Tuning a minibinder against a Bacillota PH domain-containing protein

The binder covered an exposed strand edge, the loop following it and a neighboring helix on a PH domain-containing protein from Bacillota. All structures and binding effects described here were computed, and none was measured in an experiment.

Target sequence: MINFSENAVFNLKPIDEKAVQQDVTKLFVDGEIIIGAYKTIRDQVVFTNKRIITIDVQGITGKRKDFSTLPYSKLQYFSVQTPGFAEFIPDCEMELFFTNGFKARFEFKGNCNIIELGRILSQYVLA

Starting binder, a 72-residue minibinder: DPDTMTVRVTREAPGRWLVEVTLRLARAGLVVVFRPRVDRADTPDAEARLRREGERFGQTYFDFLRALEAAR

Folding the sequences together gives this model.
Amino acid sequence: MINFSENAVFNLKPIDEKAVQQDVTKLFVDGEIIIGAYKTIRDQVVFTNKRIITIDVQGITGKRKDFSTLPYSKLQYFSVQTPGFAEFIPDCEMELFFTNGFKARFEFKGNCNIIELGRILSQYVLA
Amino acid sequence: DPDTMTVRVTREAPGRWLVEVTLRLARAGLVVVFRPRVDRADTPDAEARLRREGERFGQTYFDFLRALEAAR
Repeated sequence: MINFSENAVFNLKPIDEKAVQQDVTKLFVDGEIIIGAYKTIRDQVVFTNKRIITIDVQGITGKRKDFSTLPYSKLQYFSVQTPGFAEFIPDCEMELFFTNGFKARFEFKGNCNIIELGRILSQYVLA
Repeated sequence: DPDTMTVRVTREAPGRWLVEVTLRLARAGLVVVFRPRVDRADTPDAEARLRREGERFGQTYFDFLRALEAAR
């Protein structure tokens, strides 16, 4: 029996690599680089060449952070919902399912190229 | 198992359609699904035309995925 854990992050907007939570790079392995990063008010989702890292900022002071890692090697399925066939589509949604039973759901706002993000994911899943 | 592309067209409301494109890379264990929703008049040929649009879109992405798989 597979137990599912859902990570849902809403209202993600793209950010520069410089705005990424500095503690995340301390988790990197040799050759790991940031390929895209997104944030909400407090939380971040970082795509590297090896995995997706979610940063859940907790507590009143924001000192406590939960890092979750979602490696591309475990990705079985992803889907993209869009309002049409266009490459730049606001308010897109991505769902991802991993072999360990984990599920992630990301809602993107603003000017995000979700199709290109899907191509990038595919490159690293199929590498 | 072969890699497959399938397209499912569903009318979700008058003039509003879902064109679901499923790309299955069985050897890689990866499934990619696109779910664009489009506005299209409910003409007798709307479903067939949307299926062709979905197949064209999906084939481009499918060729990309298969090229990546072949390069492994």

The binder's third strand paired with target residues Q76 to T82 through backbone hydrogen bonds and continued past the loop carrying G84 and F85. The binder's helix lay against the target helix spanning I115 to L126. Each design below was made from the best one so far, called the baseline, and compared with it.

The first design combined E to R at position 12 with E to D at position 69, and was predicted to improve binding greatly. Position 12, on the binder's first strand, had no stable target contact before or after. In the helix, D69 just grazed target L126, which E69 had not steadily reached. Binder R37 gained packing against target Q81, while binder R72 lost its hydrogen bond to the L126 backbone. These small shifts did not explain the gain, and neither mutation could be credited alone. Both entered the baseline.

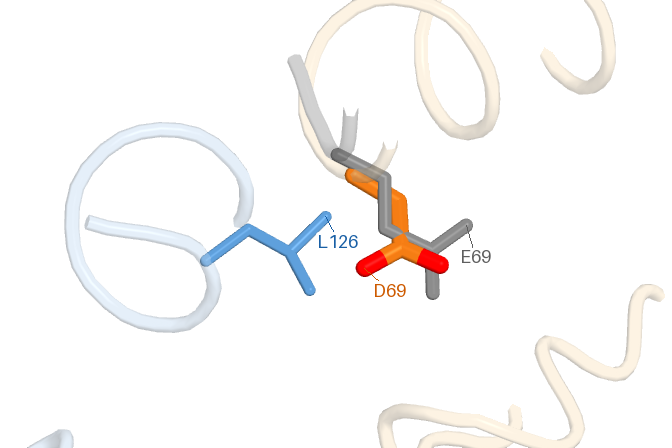
E to D at position 69 beside target L126, with the old side chain in gray, the new one in orange and target residues in blue. Each close-up shows one of several predicted models, with close polar atoms joined by dashes; the text counts only contacts that most of the models share.

L to Y at position 68, in the binder's helix, was predicted to destabilize the complex severely. Leucine had nestled against target S122, Q123 and L126, whereas tyrosine kept only Q123. Binder L30 also lost target Q76, although R72 recovered its backbone hydrogen bond. The long, rigid ring probably fitted poorly where a compact aliphatic side chain had sat, and L68 stayed.

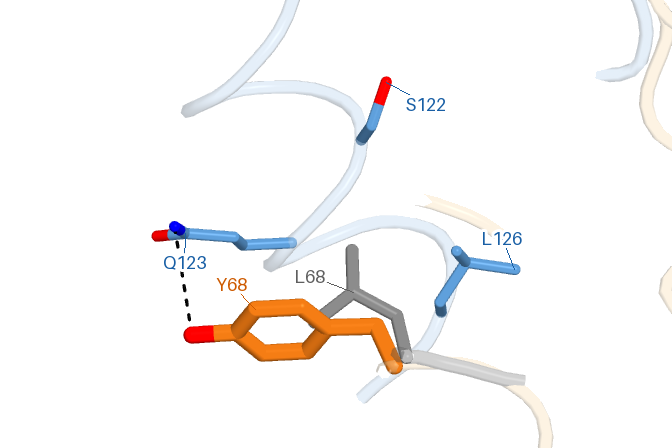
L to Y at position 68, with target S122, Q123 and L126.

With R to S at position 35, on the pairing strand, the modelled interface deteriorated sharply. Serine preserved the backbone bond to target V80 and the contact with Q81, but lost arginine's hydrogen bonds to Y77 and S79. It was presumably too short to reach back along the target strand, and the baseline kept arginine.

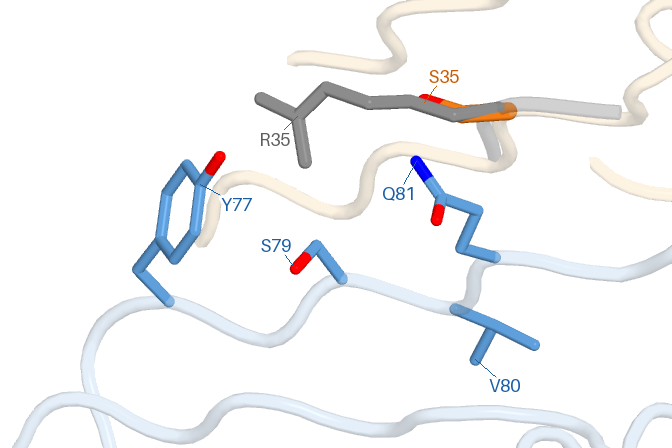
R to S at position 35, with target Y77, S79, V80 and Q81.

On the same strand, V to T at position 33 was expected to reduce affinity substantially. Threonine, like valine, lay against target Y77 and S79 and formed backbone bonds with F78 and V80, so the contacts offered no explanation. The two residues have similar shapes, and replacing a methyl with a hydroxyl may have placed a polar group where it was poorly satisfied. V33 was retained.

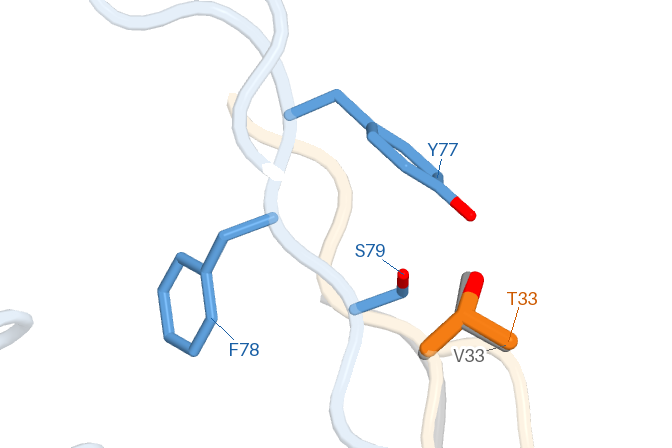
V to T at position 33, with target Y77, F78 and S79.

The next design, R to H at position 35, was predicted to impair binding. Histidine held on to target V80 and Q81 but formed no hydrogen bond to Y77 or S79. The penalty was milder than with serine, perhaps because the ring covered more surface, but the mutation was not kept.

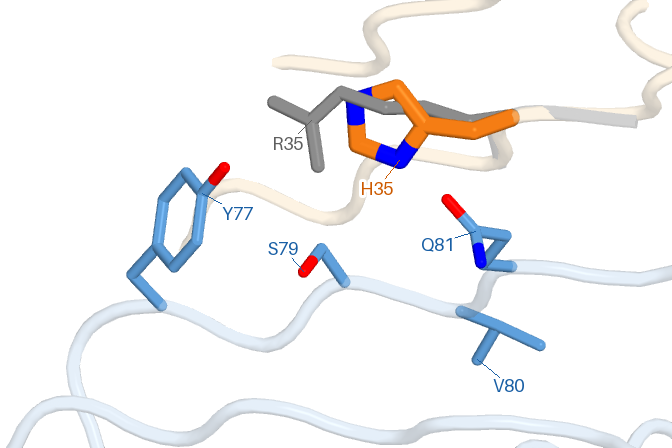
R to H at position 35, with target Y77, S79, V80 and Q81.

R to T at position 35 was predicted to destabilize the complex markedly. Threonine kept the strand pairing with target V80 and added a side-chain hydrogen bond to that residue's backbone, yet gave up Y77, S79 and Q81. Although threonine generally suits strands, that local bond apparently could not replace arginine's reach. The baseline was unchanged.

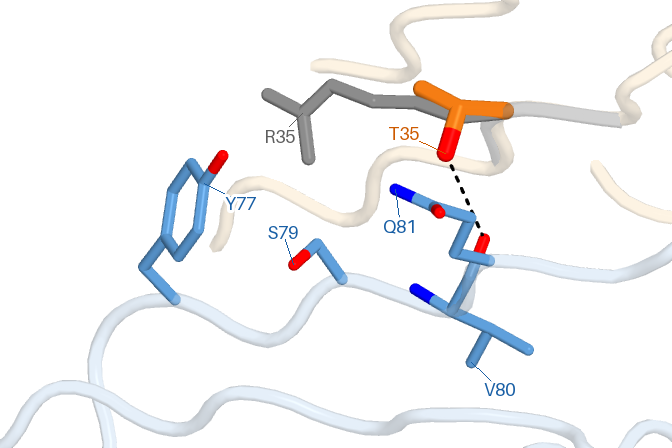
R to T at position 35, with target Y77, S79, V80 and Q81.

For D to A at position 69, the model predicted a large loss of affinity. The faint contact with target L126 disappeared, binder L25 lost L126 too, and binder L30 lost Q76, while binder Y61 gained target I115. Aspartate may have helped position this end of the binder, since its own contact seemed too slight to account for the effect. D69 remained.

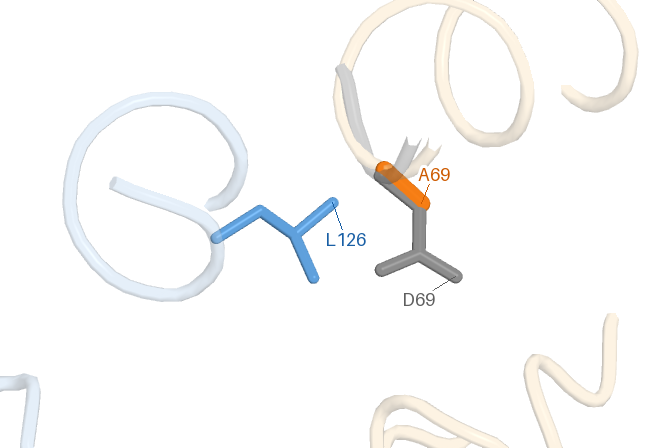
D to A at position 69, with target L126.

V to I at position 38, at the end of the pairing strand, was expected to enhance affinity. In the baseline, valine touched only target F85, while isoleucine reached both G84 and F85. Its extra carbon probably filled space beside the glycine while preserving the branched shape that strands favor. This design became the baseline.

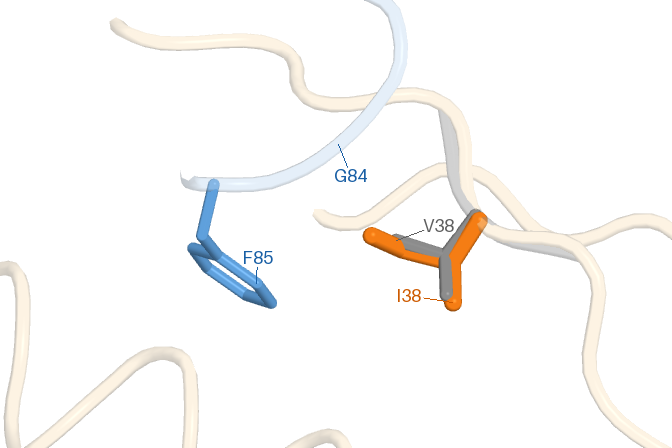
V to I at position 38, with target G84 and F85.

In the binder's helix, Y to L at position 61 was predicted to impair binding severely. Tyrosine had rested against target R119 and made hydrogen bonds to S122 and the backbone of G118 and R119. The leucine design could not be placed reliably, so its contacts were unknown. Leucine lacks both the ring and the hydroxyl, which plausibly removed an anchor. Y61 stayed.

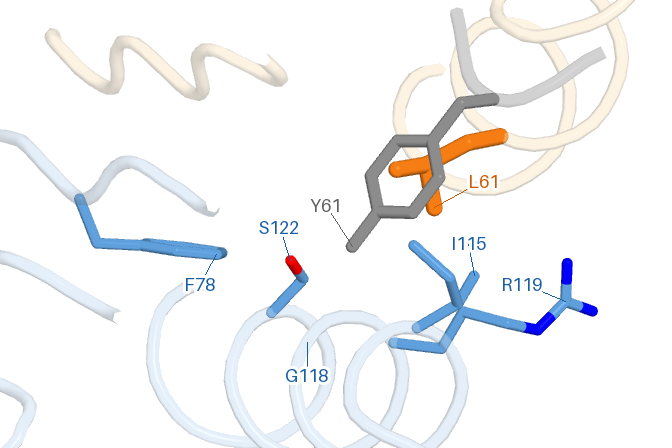
Y to L at position 61, with target F78, I115, G118, R119 and S122.

The modelled interface deteriorated greatly with L to V at position 30, at the start of the pairing strand. Leucine had spanned target Q76, V125 and L126, bridging the strand and helix, but valine reached only V125. Binder R37 picked up target P83 elsewhere. The shorter side chain likely left this largely hydrophobic corner underfilled, and it was not adopted.

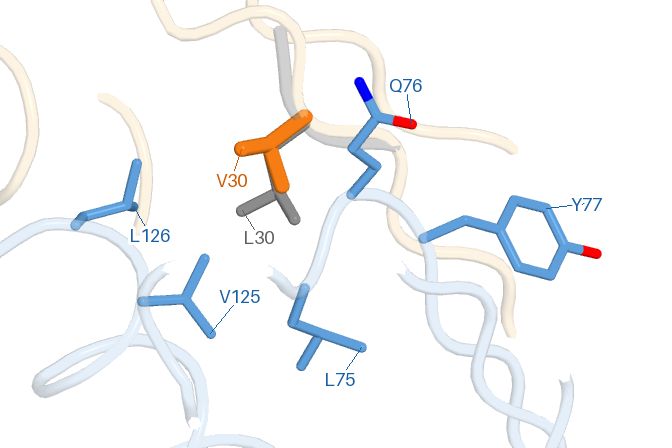
L to V at position 30, with target L75, Q76, Y77, V125 and L126.

R to V at position 24, on the binder's second strand, left predicted binding essentially unchanged. Neither residue made a lasting contact with the target, which fitted the indifference to losing a positive charge here. The baseline kept R24.

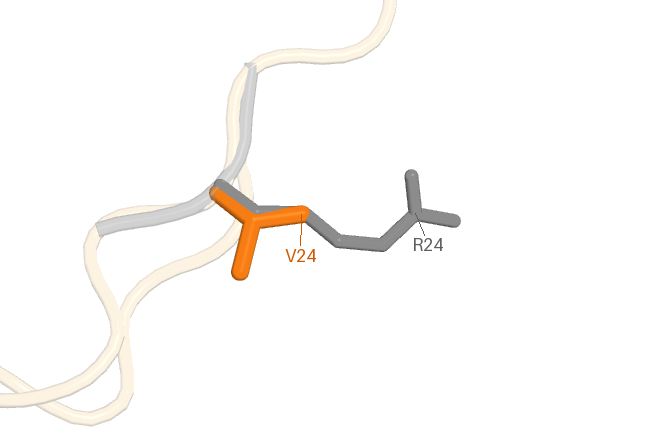
R to V at position 24, with no target residue near enough to be drawn.

F to I at position 64, in the helix, was expected to reduce affinity. Both side chains touched target R119, but the surroundings shifted. Binder Y61 lost its hydrogen bond to target S122, and binder L68 lost its packing there. Binder F57 and Y61 gained target I115, and R72 regained its bond to the L126 backbone. The flat ring may have seated the helices together better than the branched isoleucine did. F64 was kept.

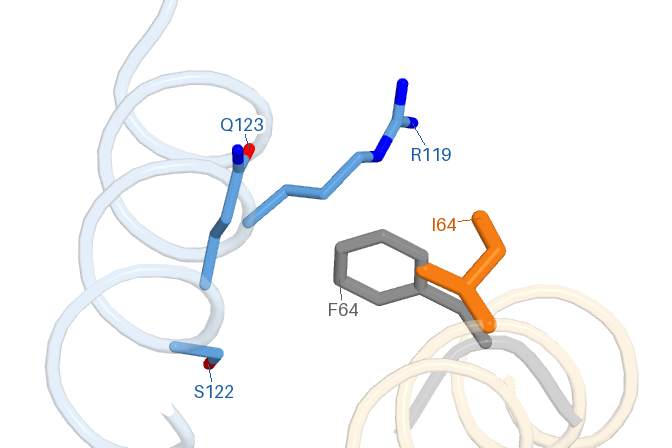
F to I at position 64, with target R119, S122 and Q123.

P to F at position 36, on the pairing strand, was predicted to stabilize the complex. Proline had touched target G84 and F85, and phenylalanine touched only F85. Meanwhile, binder F57 traded target F85 for I115, binder R37 gained P83, and binder F64 gained S122. An aromatic partner for F85, a backbone freed from proline's constraint or the repacking nearby could each have contributed. F36 joined the baseline.

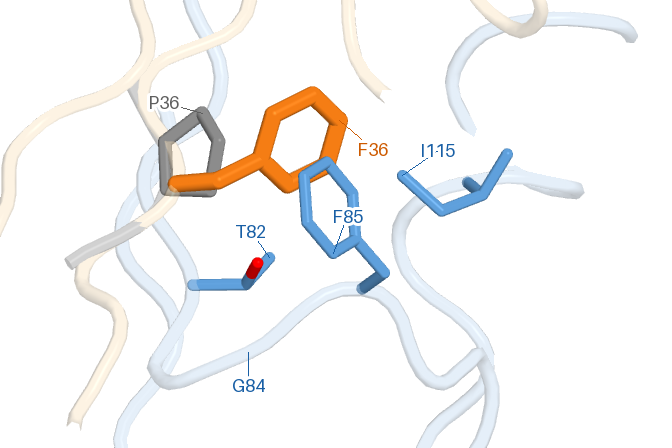
P to F at position 36, with target T82, G84, F85 and I115.

V to F at position 32, also on that strand, was predicted to impair binding heavily. Phenylalanine kept valine's contact with target F78 and extended to S122. However, the hydrogen bonds from binder Y61 to S122 and from binder R35 to S79 vanished, as did the contact of binder F64 with Q123. The ring probably crowded its neighbors, so a new contact came at the cost of established ones. V32 remained.

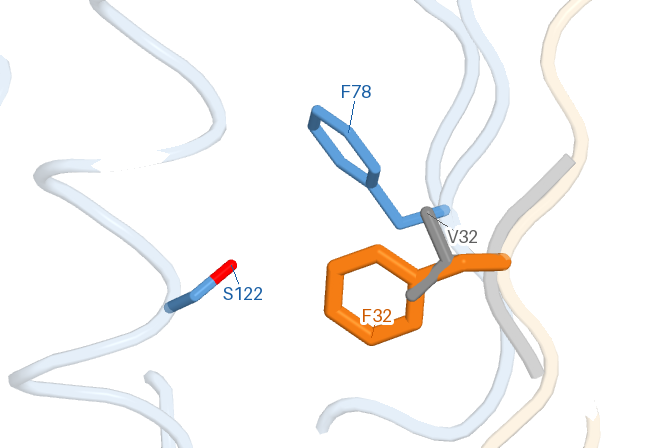
V to F at position 32, with target F78 and S122.

With V to I at position 33, the modelled interface deteriorated. Isoleucine reproduced valine's contacts with target Y77, F78, S79 and V80, and the only loss was between binder L30 and target Q76. The contacts explained little, but together with the threonine result this suggested a site sensitive to both size and polarity. Valine stayed.

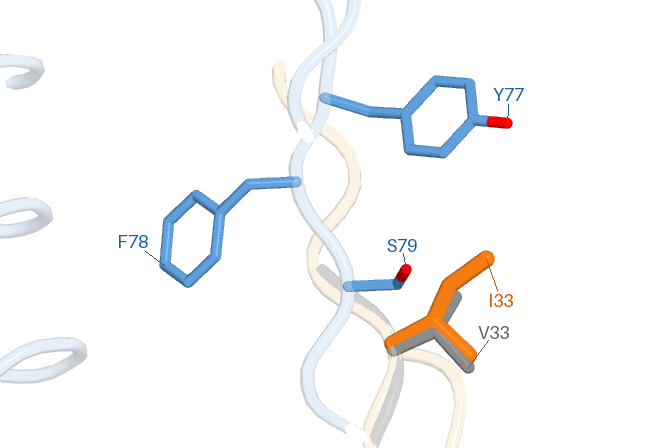
V to I at position 33, with target Y77, F78 and S79.

Pairing R to A at position 37 with Y to H at position 61 was expected to reduce affinity greatly. On the strand, arginine had hydrogen-bonded to target Q81 and the D91 backbone, leaned on Q81 and P83, and paired with the backbone of T82 and G84. Alanine kept only the T82 bond. In the helix, histidine still touched target R119 but lost tyrosine's hydrogen bonds. Binder F36 gained target T82 and G84, while binder F64 lost S122. Either mutation could have driven the decline, and neither was kept.

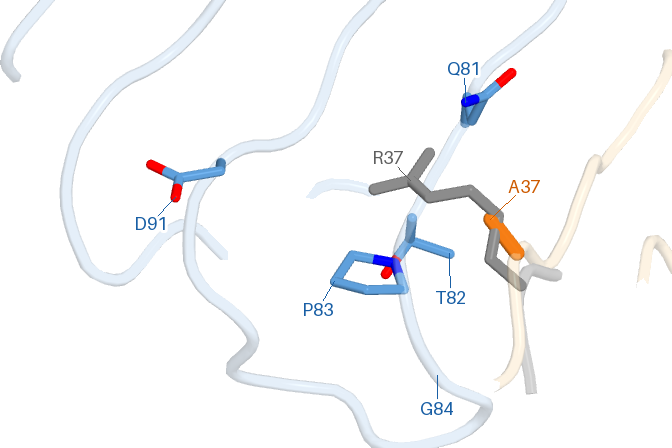
R to A at position 37, with target Q81, T82, P83, G84 and D91.

The best design overall carried E to R at position 12, P to F at position 36, V to I at position 38 and E to D at position 69. It was predicted to bind far better than the starting binder, and its interface was modelled with confidence.

Final binder: DPDTMTVRVTRRAPGRWLVEVTLRLARAGLVVVFRFRIDRADTPDAEARLRREGERFGQTYFDFLRALDAAR

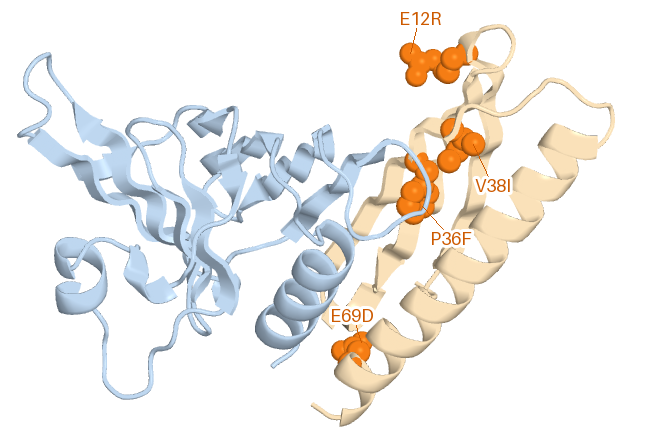
The whole final complex, with the target in pale blue, the binder in pale orange and the side chains that differ from the start as orange spheres.

For this target, the predictions favored a binder strand paired along the exposed edge, with small hydrophobic valines at positions 32 and 33 and a leucine at position 30 long enough to reach target Q76 and L126. They favored arginine at position 35 for hydrogen bonding to the target strand, and phenylalanine at 36 and isoleucine at 38 against target F85. R37 also made extensive contacts, though it was never changed alone.

Against the target helix, the predictions favored tyrosine at binder position 61 for hydrogen bonds to the target backbone and S122, phenylalanine at 64 and leucine at 68. Aspartate was preferred over alanine at 69, and the separate value of R12 remained unknown. The changes to avoid, according to the models, were shortening the side chains at 30 or 35, adding bulk at 32, 33 or 68, introducing a hydroxyl at 33, and replacing the aromatic rings at 61 or 64 with aliphatic groups.